Scientist: A phenylalanine stands out from a short helix, beside a pair of arginines, on our target, a YbaB/EbfC DNA-binding family protein from Rhodococcus. The binder is an antibody Fv, numbered sequentially along each chain.

Target: MDTNQTIPVTATAQNAAGTIRVRATDEGLPIDLRIDPRELRFGAAQLAEAIVALNRRAALEAAILRREQLSAQGVHSDVLDRMGMPTRDDLPDLEHDEGGHGTHPTWMHRPL

Starting design: VH: QVQLQQWGAGLLKPSETLSLTCGVYGESASSFSRSWVRQPPGKRLEWIGEINYNGNAPYHPSLKSRVTISLDMSKNQFSLNLTSVTAADTAVYFCARNTTIDSETFPPWGQGTLVTVSS VL: DIQMTQSPSFVSASVGDRVTITCRASQGVESALAWYQQKPGKAPKLVIYAIDKLASGVPSRFSGSGSGTEFTLTISSLQPEDFATYYCQHWYIDDSFGQGTKLEIK

Co-folded model of the target and the binder:
């Protein structure tokens, strides 16, 4: 295999119900999207917000995986930090705990 | 094992408001949304509406002006209100929870409540 | 709205018979198609979901097929407990049920 080939790192994210799934690159490009048809009946605005949020989560995870890949190839953490590469500490808490932001989904199956 | 139990008054006069509640019980409940369906005597099942985890609640267009579905997360319950009832609203009413299209395990339905609107 | 039409409305059959029930949608519903069994006085019970997948605990004599706008439920060897009314349902964009097919013992 040619060592000059760059294979983009990707990751997926999905909502708690599993009805929306996004795959994104470490640079934030969405490359796959799956939506359960029942999501379509709850309105376009809510769906769009969910897709954007999931793409951001997937991209963050992909970037973390890319950092880990570079670290395994011998890149020092000082270099990775200067490149702005995220670590697992940069992952937000669970989707239902978006912090003391005041609004929280506390019913049934909480992705918010 | 998820179980749904429903309750509410089953005998109404015209112009009253139908009010039913459904409680969801079980060790683990994964659902996309929760819905209400009715079946007039001898007729097909009719979807009334549903509510998702964000509180968004689409309704059947023919009932939209009279129906409200609400969720009480603290009690793991959801409710149906149907205003201005007539004899045409006489039916067995069921609650149900829904999972994703690909889910092998579909949610149970409630036991049903016969609602009779006297003429 | 997407309308669901079932045929036949009634089937009279004997134990051991093969029974096929058809559901036609007024427009495509992708994979959002299920079949339910309902006995008198009981809530509907899921039999088939996503066109052709058996619900948990349903005997393998039940099968579903179809695509586009036409779908079938087949019971390959009818058993006494299978006498019931069967409904198709879609939940693509909106939600509706067929008018039902009553399966009676001959």
């Amino acid at each position: 295999m040619d060592t000059n080939q760059t294979i983009p790192v990707t990751a997926t994210a999905q909502n708690a119900a599993g009805t929306i799934r996004v795959r994104a690159t470490d640079e934030g490009l969405p490359i796959d999207l799956r939506i359960d048809p029942r999501e379509l009946r709850f309105g376009a605005a809510q769906l769009a917000e969910a897709i954007v949020a999931l793409n951001r989560r997937a991209a963050l995870e992909a970037a973390i995986l890319r950092r880990e890949q570079l670290s395994a190839q011998g890149v020092h953490s000082d270099v990775l930090d200067r490149m702005g590469m995220p670590t697992r500490d940069d992952l937000p808490d669970l989707e239902h705990d978006e912090g003391g932001h005041g609004t929280h989904p506390t019913w049934m199956h909480r992705p918010l | 094992q998820v179980q749904l139990q429903q309750w509410g008054a089953g005998l109404l006069k015209p112009s009253e408001t139908l009010s039913l509640t459904c409680g969801v019980y079980g060790e683990s409940a994964s659902s996309f949304s929760r819905s209400w369906v009715r079946q007039p005597p001898g007729k097909r099942l009719e979807w009334i509406g549903e509510i998702n985890y964000n509180g968004n609640a689409p309704y059947h267009p023919s009932l939209k002006s009279r129906v409200t579905i609400s969720l009480d997360m603290s009690k793991n319950q959801f409710s149906l209100n149907l205003t201005s009832v007539t004899a045409a609203d006489t039916a067995v009413y069921f609650c149900a929870r829904n999972t994703t299209i690909d889910s092998e395990t579909f949610p149970p339905w409630g036991q049903g409540t016969l609602v009779t609107v006297s003429s | 709205d997407i309308q669901m039409t079932q045929s036949p409305s009634f089937v009279s059959a004997s134990v051991g018979d093969r029974v096929t029930i058809t559901c036609r949608a007024s427009q495509g519903v992708e994979s959002a198609l299920a079949w339910y069994q309902q006995k008198p006085g009981k809530a509907p019970k899921l039999v088939i979901y996503a066109i052709d997948k058996l619900a948990s605990g349903v005997p393998s004599r039940f099968s579903g097929s179809g695509s586009g706008t036409e779908f079938t439920l087949t019971i390959s060897s009818l058993q006494p407990e299978d006498f019931a009314t069967y409904y198709c349902q879609h939940w693509y964009i909106d939600d509706s049920f067929g008018q039902g097919t009553k399966l009676e013992i001959k």

Colleague: That is target F42, with R38 and R41 beside it and D36 and P37 at the start of the helix. All structures and binding outcomes here are computational estimates, and none has been measured.

Scientist: What does heavy-chain S33->H do?

Colleague: Predicted affinity increases, making this the current lead. The serine in CDR-H1 only grazes target F42. Histidine packs against T19, R38 and F42 and hydrogen-bonds to E39, so a larger, polar ring seems to suit this mixed surface. The pose also shifts, bringing heavy-chain S31 and F32 against target A17.

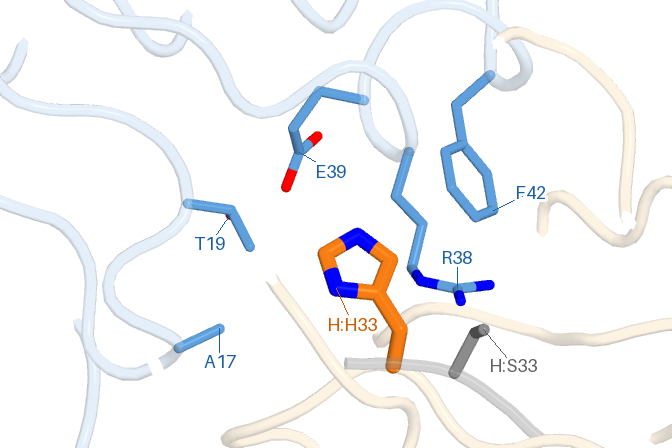
Heavy-chain S33->H with target A17, T19, R38, E39 and F42, showing the old side chain in gray, the new one in orange and target residues in blue. Dashes in these pictures mark polar contacts in a single prediction; the text goes by what most predictions agree on, which may be fewer bonds.

Scientist: And heavy-chain D102->E, in CDR-H3?

Colleague: It ranks about the same and is set aside. Either acid forms salt bridges with target R21 and R34, so the extra length seems to add little.

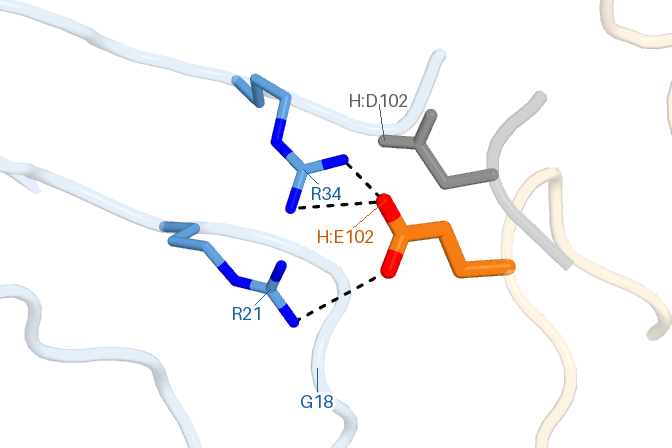
Heavy-chain D102->E with target G18, R21 and R34.

Scientist: What about heavy-chain N98->S/I101->L?

Colleague: Predicted binding is stronger, and both mutations enter the current lead. Serine still packs on target R38. Leucine keeps the backbone hydrogen bond to D36 and also reaches P37, as does light-chain W91. Better nonpolar cover of that proline may help, though neither mutation can be credited alone.

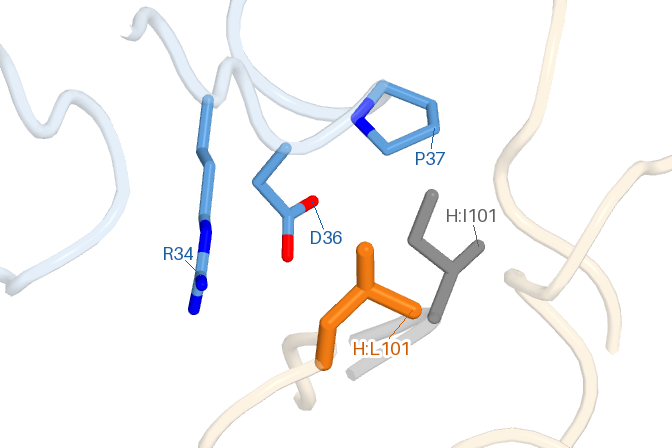
Heavy-chain I101->L with target R34, D36 and P37.

Scientist: How does light-chain D94->Y fare?

Colleague: Predicted affinity is essentially unchanged, so the aspartate stays. This CDR-L3 position loses its backbone hydrogen bond to target R41, and the tyrosine only brushes that residue. The bond appears dispensable.

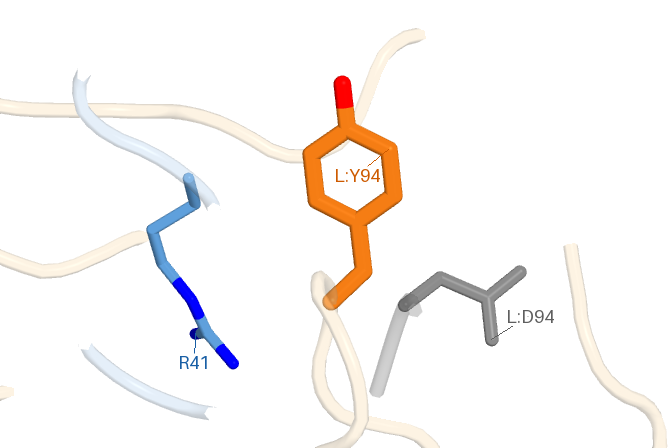
Light-chain D94->Y with target R41.

Scientist: Take heavy-chain H33->R/heavy-chain N52->I/light-chain W91->Q.

Colleague: That candidate ranks far lower, and no reliable pose emerges. It replaces the histidine that binds target E39, an asparagine against F42, and a tryptophan touching D36, P37, R38 and R41. Losing the large ring or putting arginine near R38 could each hurt, but the effects can't be separated.

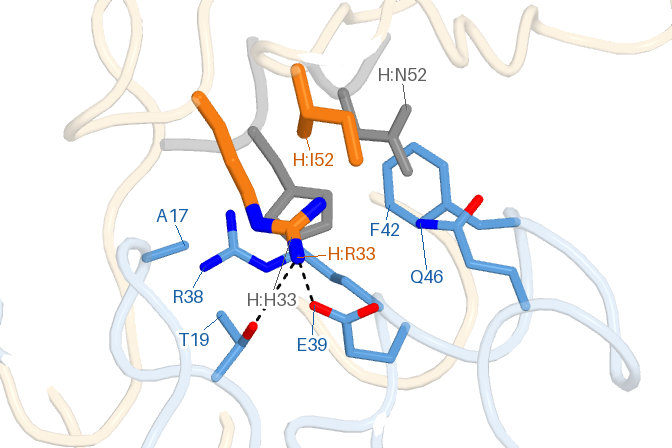
Heavy-chain H33->R/N52->I with target T19, R38, E39, F42 and Q46.

Scientist: And heavy-chain D102->E/light-chain I93->L?

Colleague: The calculation has no real preference, so neither is kept. The heavy-chain aspartate has no steady contact in the current lead, and glutamate just skims target G18 and R21. Both light-chain side chains barely reach R41. These positions look peripheral.

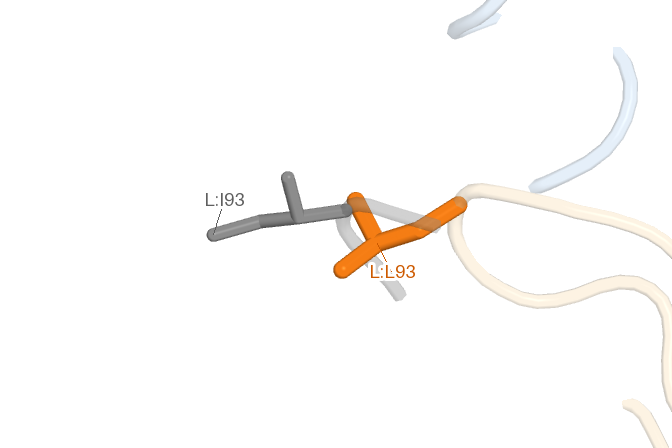
Light-chain I93->L, with no target residue close enough to be drawn.

Scientist: What happens with heavy-chain T99->V?

Colleague: It ranks level with the current lead, which stays as it is. This CDR-H3 residue hydrogen-bonds to target R38 through its backbone, which the similarly shaped valine does too.

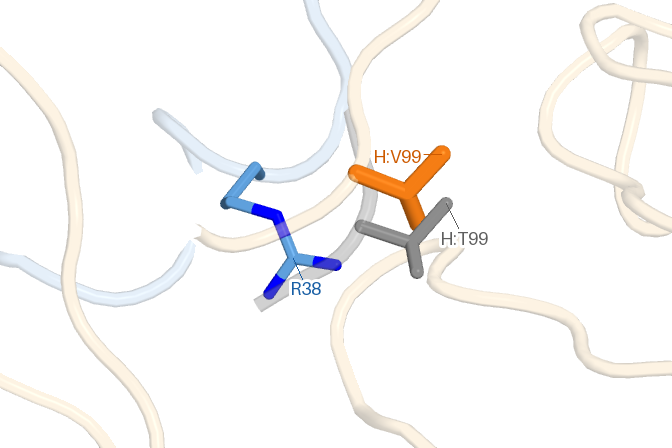
Heavy-chain T99->V with target R38.

Scientist: And light-chain D94->E?

Colleague: Predicted binding hardly moves, and the mutation is dropped. As with tyrosine, the backbone hydrogen bond to target R41 goes. Glutamate makes no salt bridge in its place.

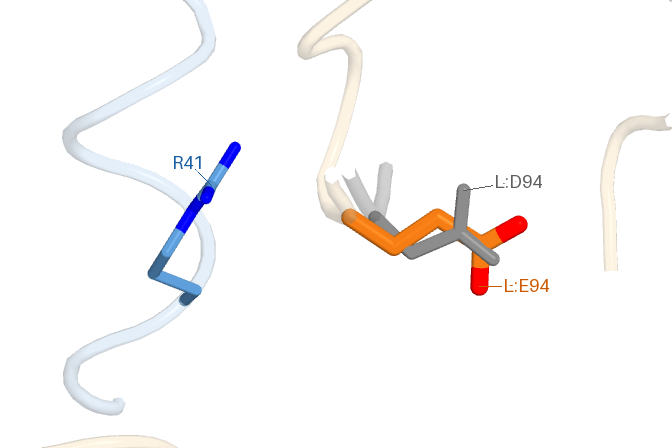
Light-chain D94->E with target R41, the old binder overlaid on the new pose.

Scientist: How about heavy-chain E50->D/N56->I/T99->V?

Colleague: This is expected to be a stronger binder, and it becomes the current lead. In CDR-H2, the shorter acid keeps the salt bridges to target R38 and R41. Isoleucine trades a hydrogen bond to Q46 for packing against it and stays on F42, a natural partner for a nonpolar side chain. Valine keeps the backbone bond to R38 and was neutral alone, so the gain probably comes from CDR-H2.

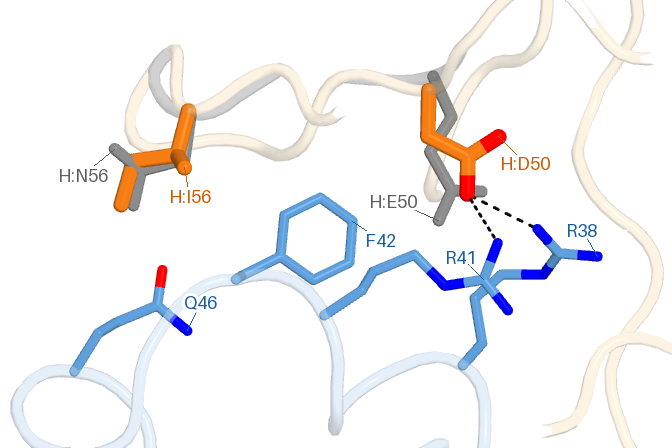
Heavy-chain E50->D/N56->I with target R38, R41, F42 and Q46.

Scientist: What of heavy-chain I56->L/P58->R?

Colleague: Predicted affinity decreases. Leucine holds on to target Q46 but loses F42. Arginine packs on R41 and F42 as proline does, but puts a positive charge close to R41. Repulsion and poorer packing are both plausible causes.

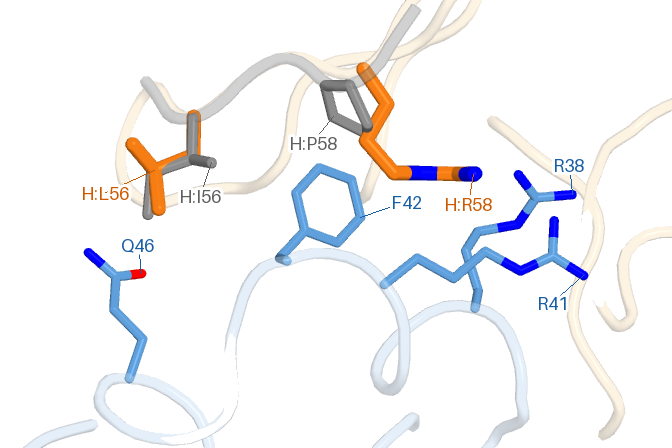
Heavy-chain I56->L/P58->R with target R38, R41, F42 and Q46.

Scientist: And light-chain D95->N?

Colleague: Predicted binding is much weaker. The CDR-L3 aspartate forms salt bridges with target R38 and R41, whereas asparagine scarcely touches them. Light-chain W91 also loses its backbone bond to R41. Since this lone mutation keeps nearly the same shape, it points strongly to the negative charge.

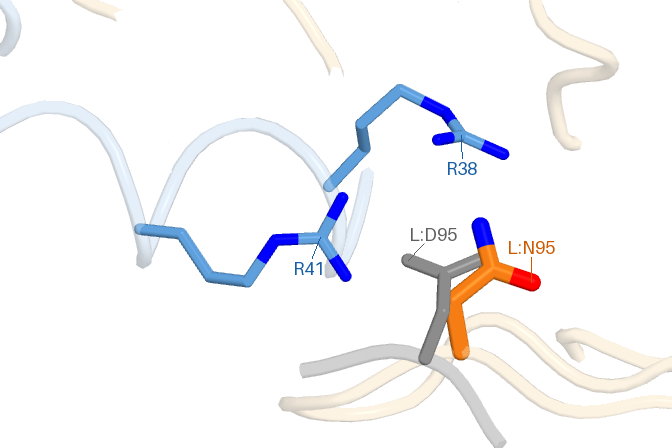
Light-chain D95->N with target R38 and R41.

Scientist: What about light-chain E30->Y/D95->K?

Colleague: It is heavily disfavored by the calculation, which finds no dependable pose. The glutamate only grazes target P37, while lysine replaces the acid facing R38 and R41 with a like charge. That reversal is the likelier cause, though the tyrosine isn't tested alone.

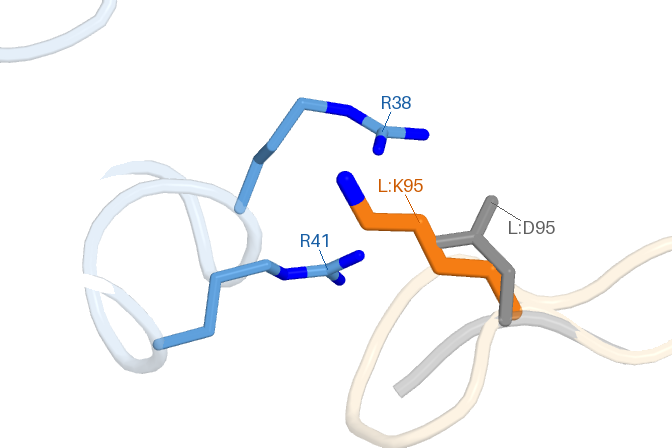
Light-chain D95->K with target R38 and R41, the variant overlaid on the earlier design's pose.

Scientist: How does heavy-chain V99->W do?

Colleague: Predicted affinity decreases sharply. The backbone bond to target R38 survives, but heavy-chain D50 loses its salt bridge to R38, and heavy-chain H33 and T100 lose packing on target T19 and D36, respectively. Threonine and valine both fit here, so tryptophan's bulk probably displaces its neighbors.

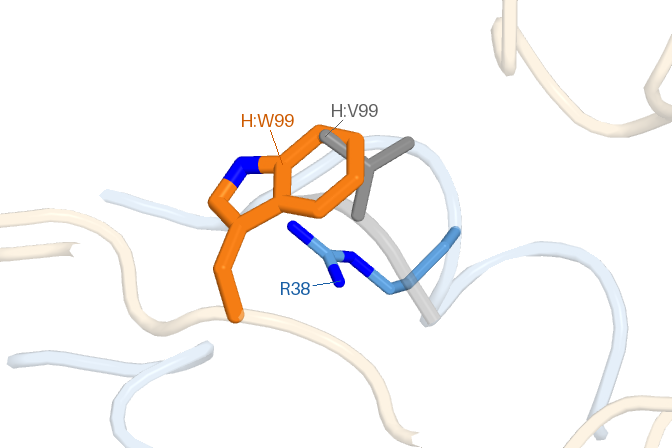
Heavy-chain V99->W with target R38, the old binder overlaid on the new pose.

Scientist: And heavy-chain P58->A/light-chain Y92->F?

Colleague: The ranking is about the same, so the current lead stands. Alanine still packs on target R41 and F42, and phenylalanine still covers P37. Neither the proline ring nor the tyrosine hydroxyl appears essential.

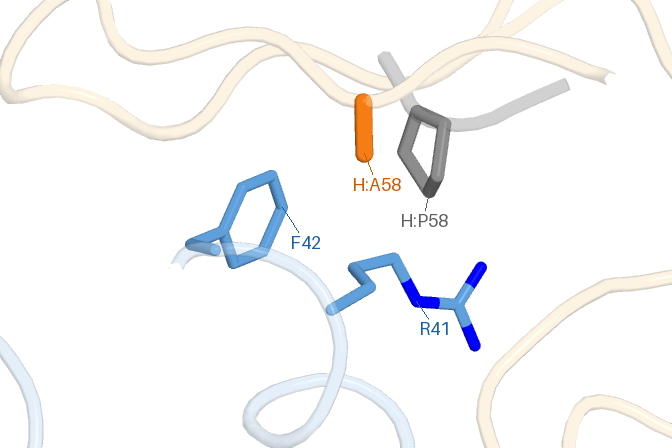
Heavy-chain P58->A with target R41 and F42.

Scientist: What does heavy-chain F32->M/D50->N/V99->T give?

Colleague: It is expected to be a far weaker binder. Methionine loses the phenylalanine's contact with target A17, and asparagine gives up the salt bridges to R38 and R41. Threonine keeps the backbone bond to R38 and was tolerated earlier. I suspect the lost charge most, but the methionine may contribute.

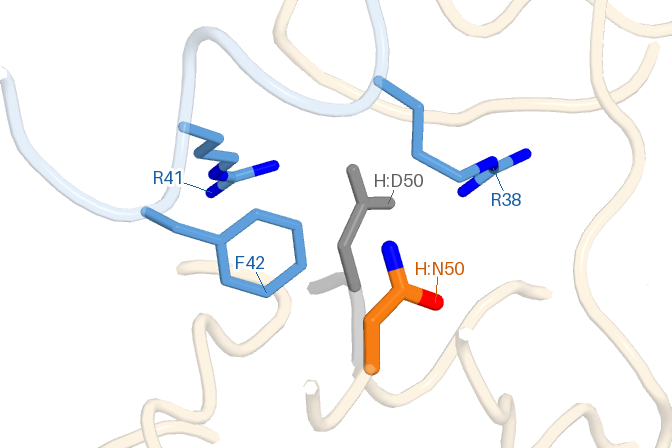
Heavy-chain D50->N with target R38, R41 and F42.

Scientist: Consider heavy-chain P58->D/heavy-chain L101->V/light-chain D95->E.

Colleague: It ranks much lower. The new aspartate gains a salt bridge to target R41, and glutamate keeps those to R38 and R41. But the shorter valine no longer packs on D36 or P37, and light-chain W91 loses P37 and its backbone bond to R41. Added charge apparently can't offset those losses, though no single mutation can be blamed.

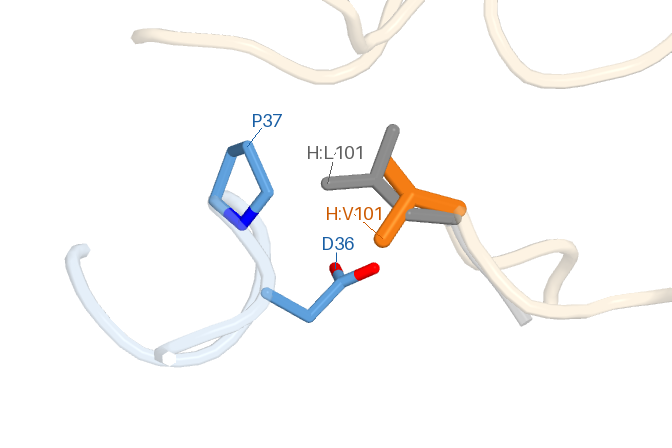
Heavy-chain L101->V with target D36 and P37, the old binder overlaid on the new pose.

Scientist: And heavy-chain L101->R?

Colleague: Predicted affinity holds steady, and leucine stays. Arginine preserves the backbone bond to target D36 and the packing on D36 and P37. It adds a salt bridge to D36 and a hydrogen bond to the I35 backbone, yet these bring no gain, perhaps because they compete with water.

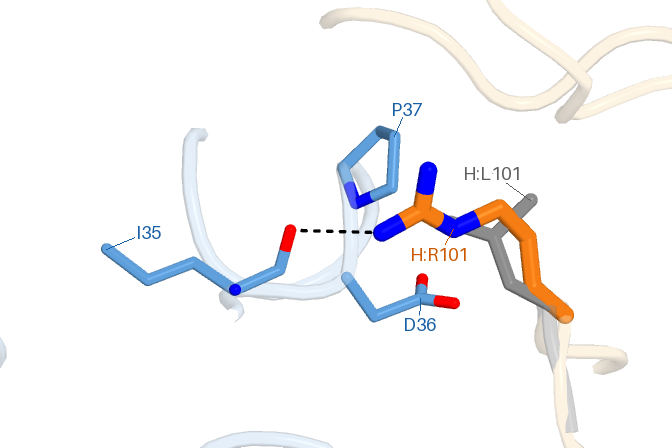
Heavy-chain L101->R with target I35, D36 and P37.

Scientist: What about light-chain A32->M, in CDR-L1?

Colleague: The calculation strongly disfavors it. Methionine touches target P37 as alanine does, but heavy-chain L101 and light-chain W91 both lose their contact with that proline. The larger side chain probably crowds them out.

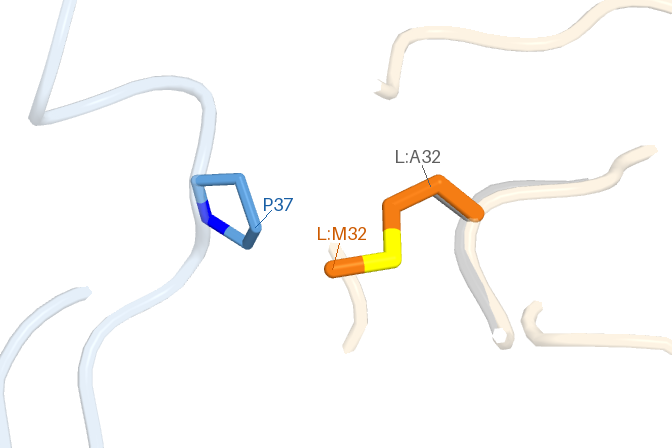
Light-chain A32->M with target P37, the old binder overlaid on the new pose.

Scientist: Which design comes out best overall?

Colleague: The one carrying heavy-chain S33->H/E50->D/N56->I/N98->S/T99->V/I101->L, with the light chain unchanged. It ranks far higher than the start, although confidence in its predicted interface is only moderate.

Final design: VH: QVQLQQWGAGLLKPSETLSLTCGVYGESASSFHRSWVRQPPGKRLEWIGDINYNGIAPYHPSLKSRVTISLDMSKNQFSLNLTSVTAADTAVYFCARSVTLDSETFPPWGQGTLVTVSS VL: DIQMTQSPSFVSASVGDRVTITCRASQGVESALAWYQQKPGKAPKLVIYAIDKLASGVPSRFSGSGSGTEFTLTISSLQPEDFATYYCQHWYIDDSFGQGTKLEIK

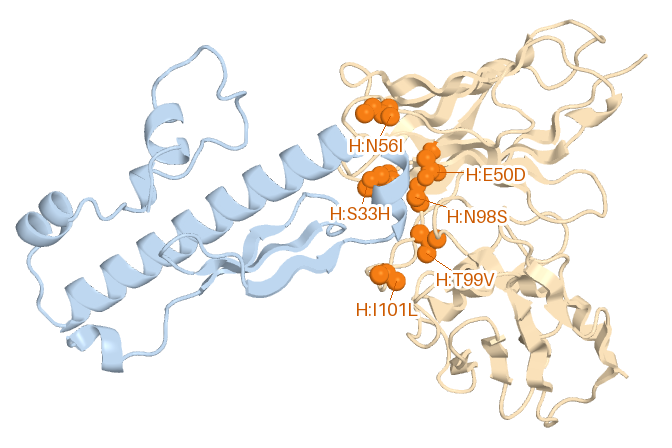
The whole final complex, with the target in pale blue, the binder in pale orange and side chains that differ from the start as orange spheres.

Scientist: So what does this target want from a binder?

Colleague: The predictions favor acids facing target R38 and R41, most clearly at light-chain 95 and probably at heavy-chain 50. They favor histidine at heavy-chain 33, reaching target T19, R38, E39 and F42, and compact nonpolar side chains at heavy-chain 56 and 58 against F42. Target P37 seems to want close cover from light-chain W91, an aromatic at light-chain 92, and a heavy-chain 101 side chain long enough to reach it, such as leucine or arginine.

Light-chain 32 and heavy-chain 99 are best kept small, while light-chain 93 and 94 and heavy-chain 102 tolerate the changes tried. The calculation argues against neutralizing the central acids, placing positive charge beside target R38 and R41, or adding bulk that displaces neighboring contacts.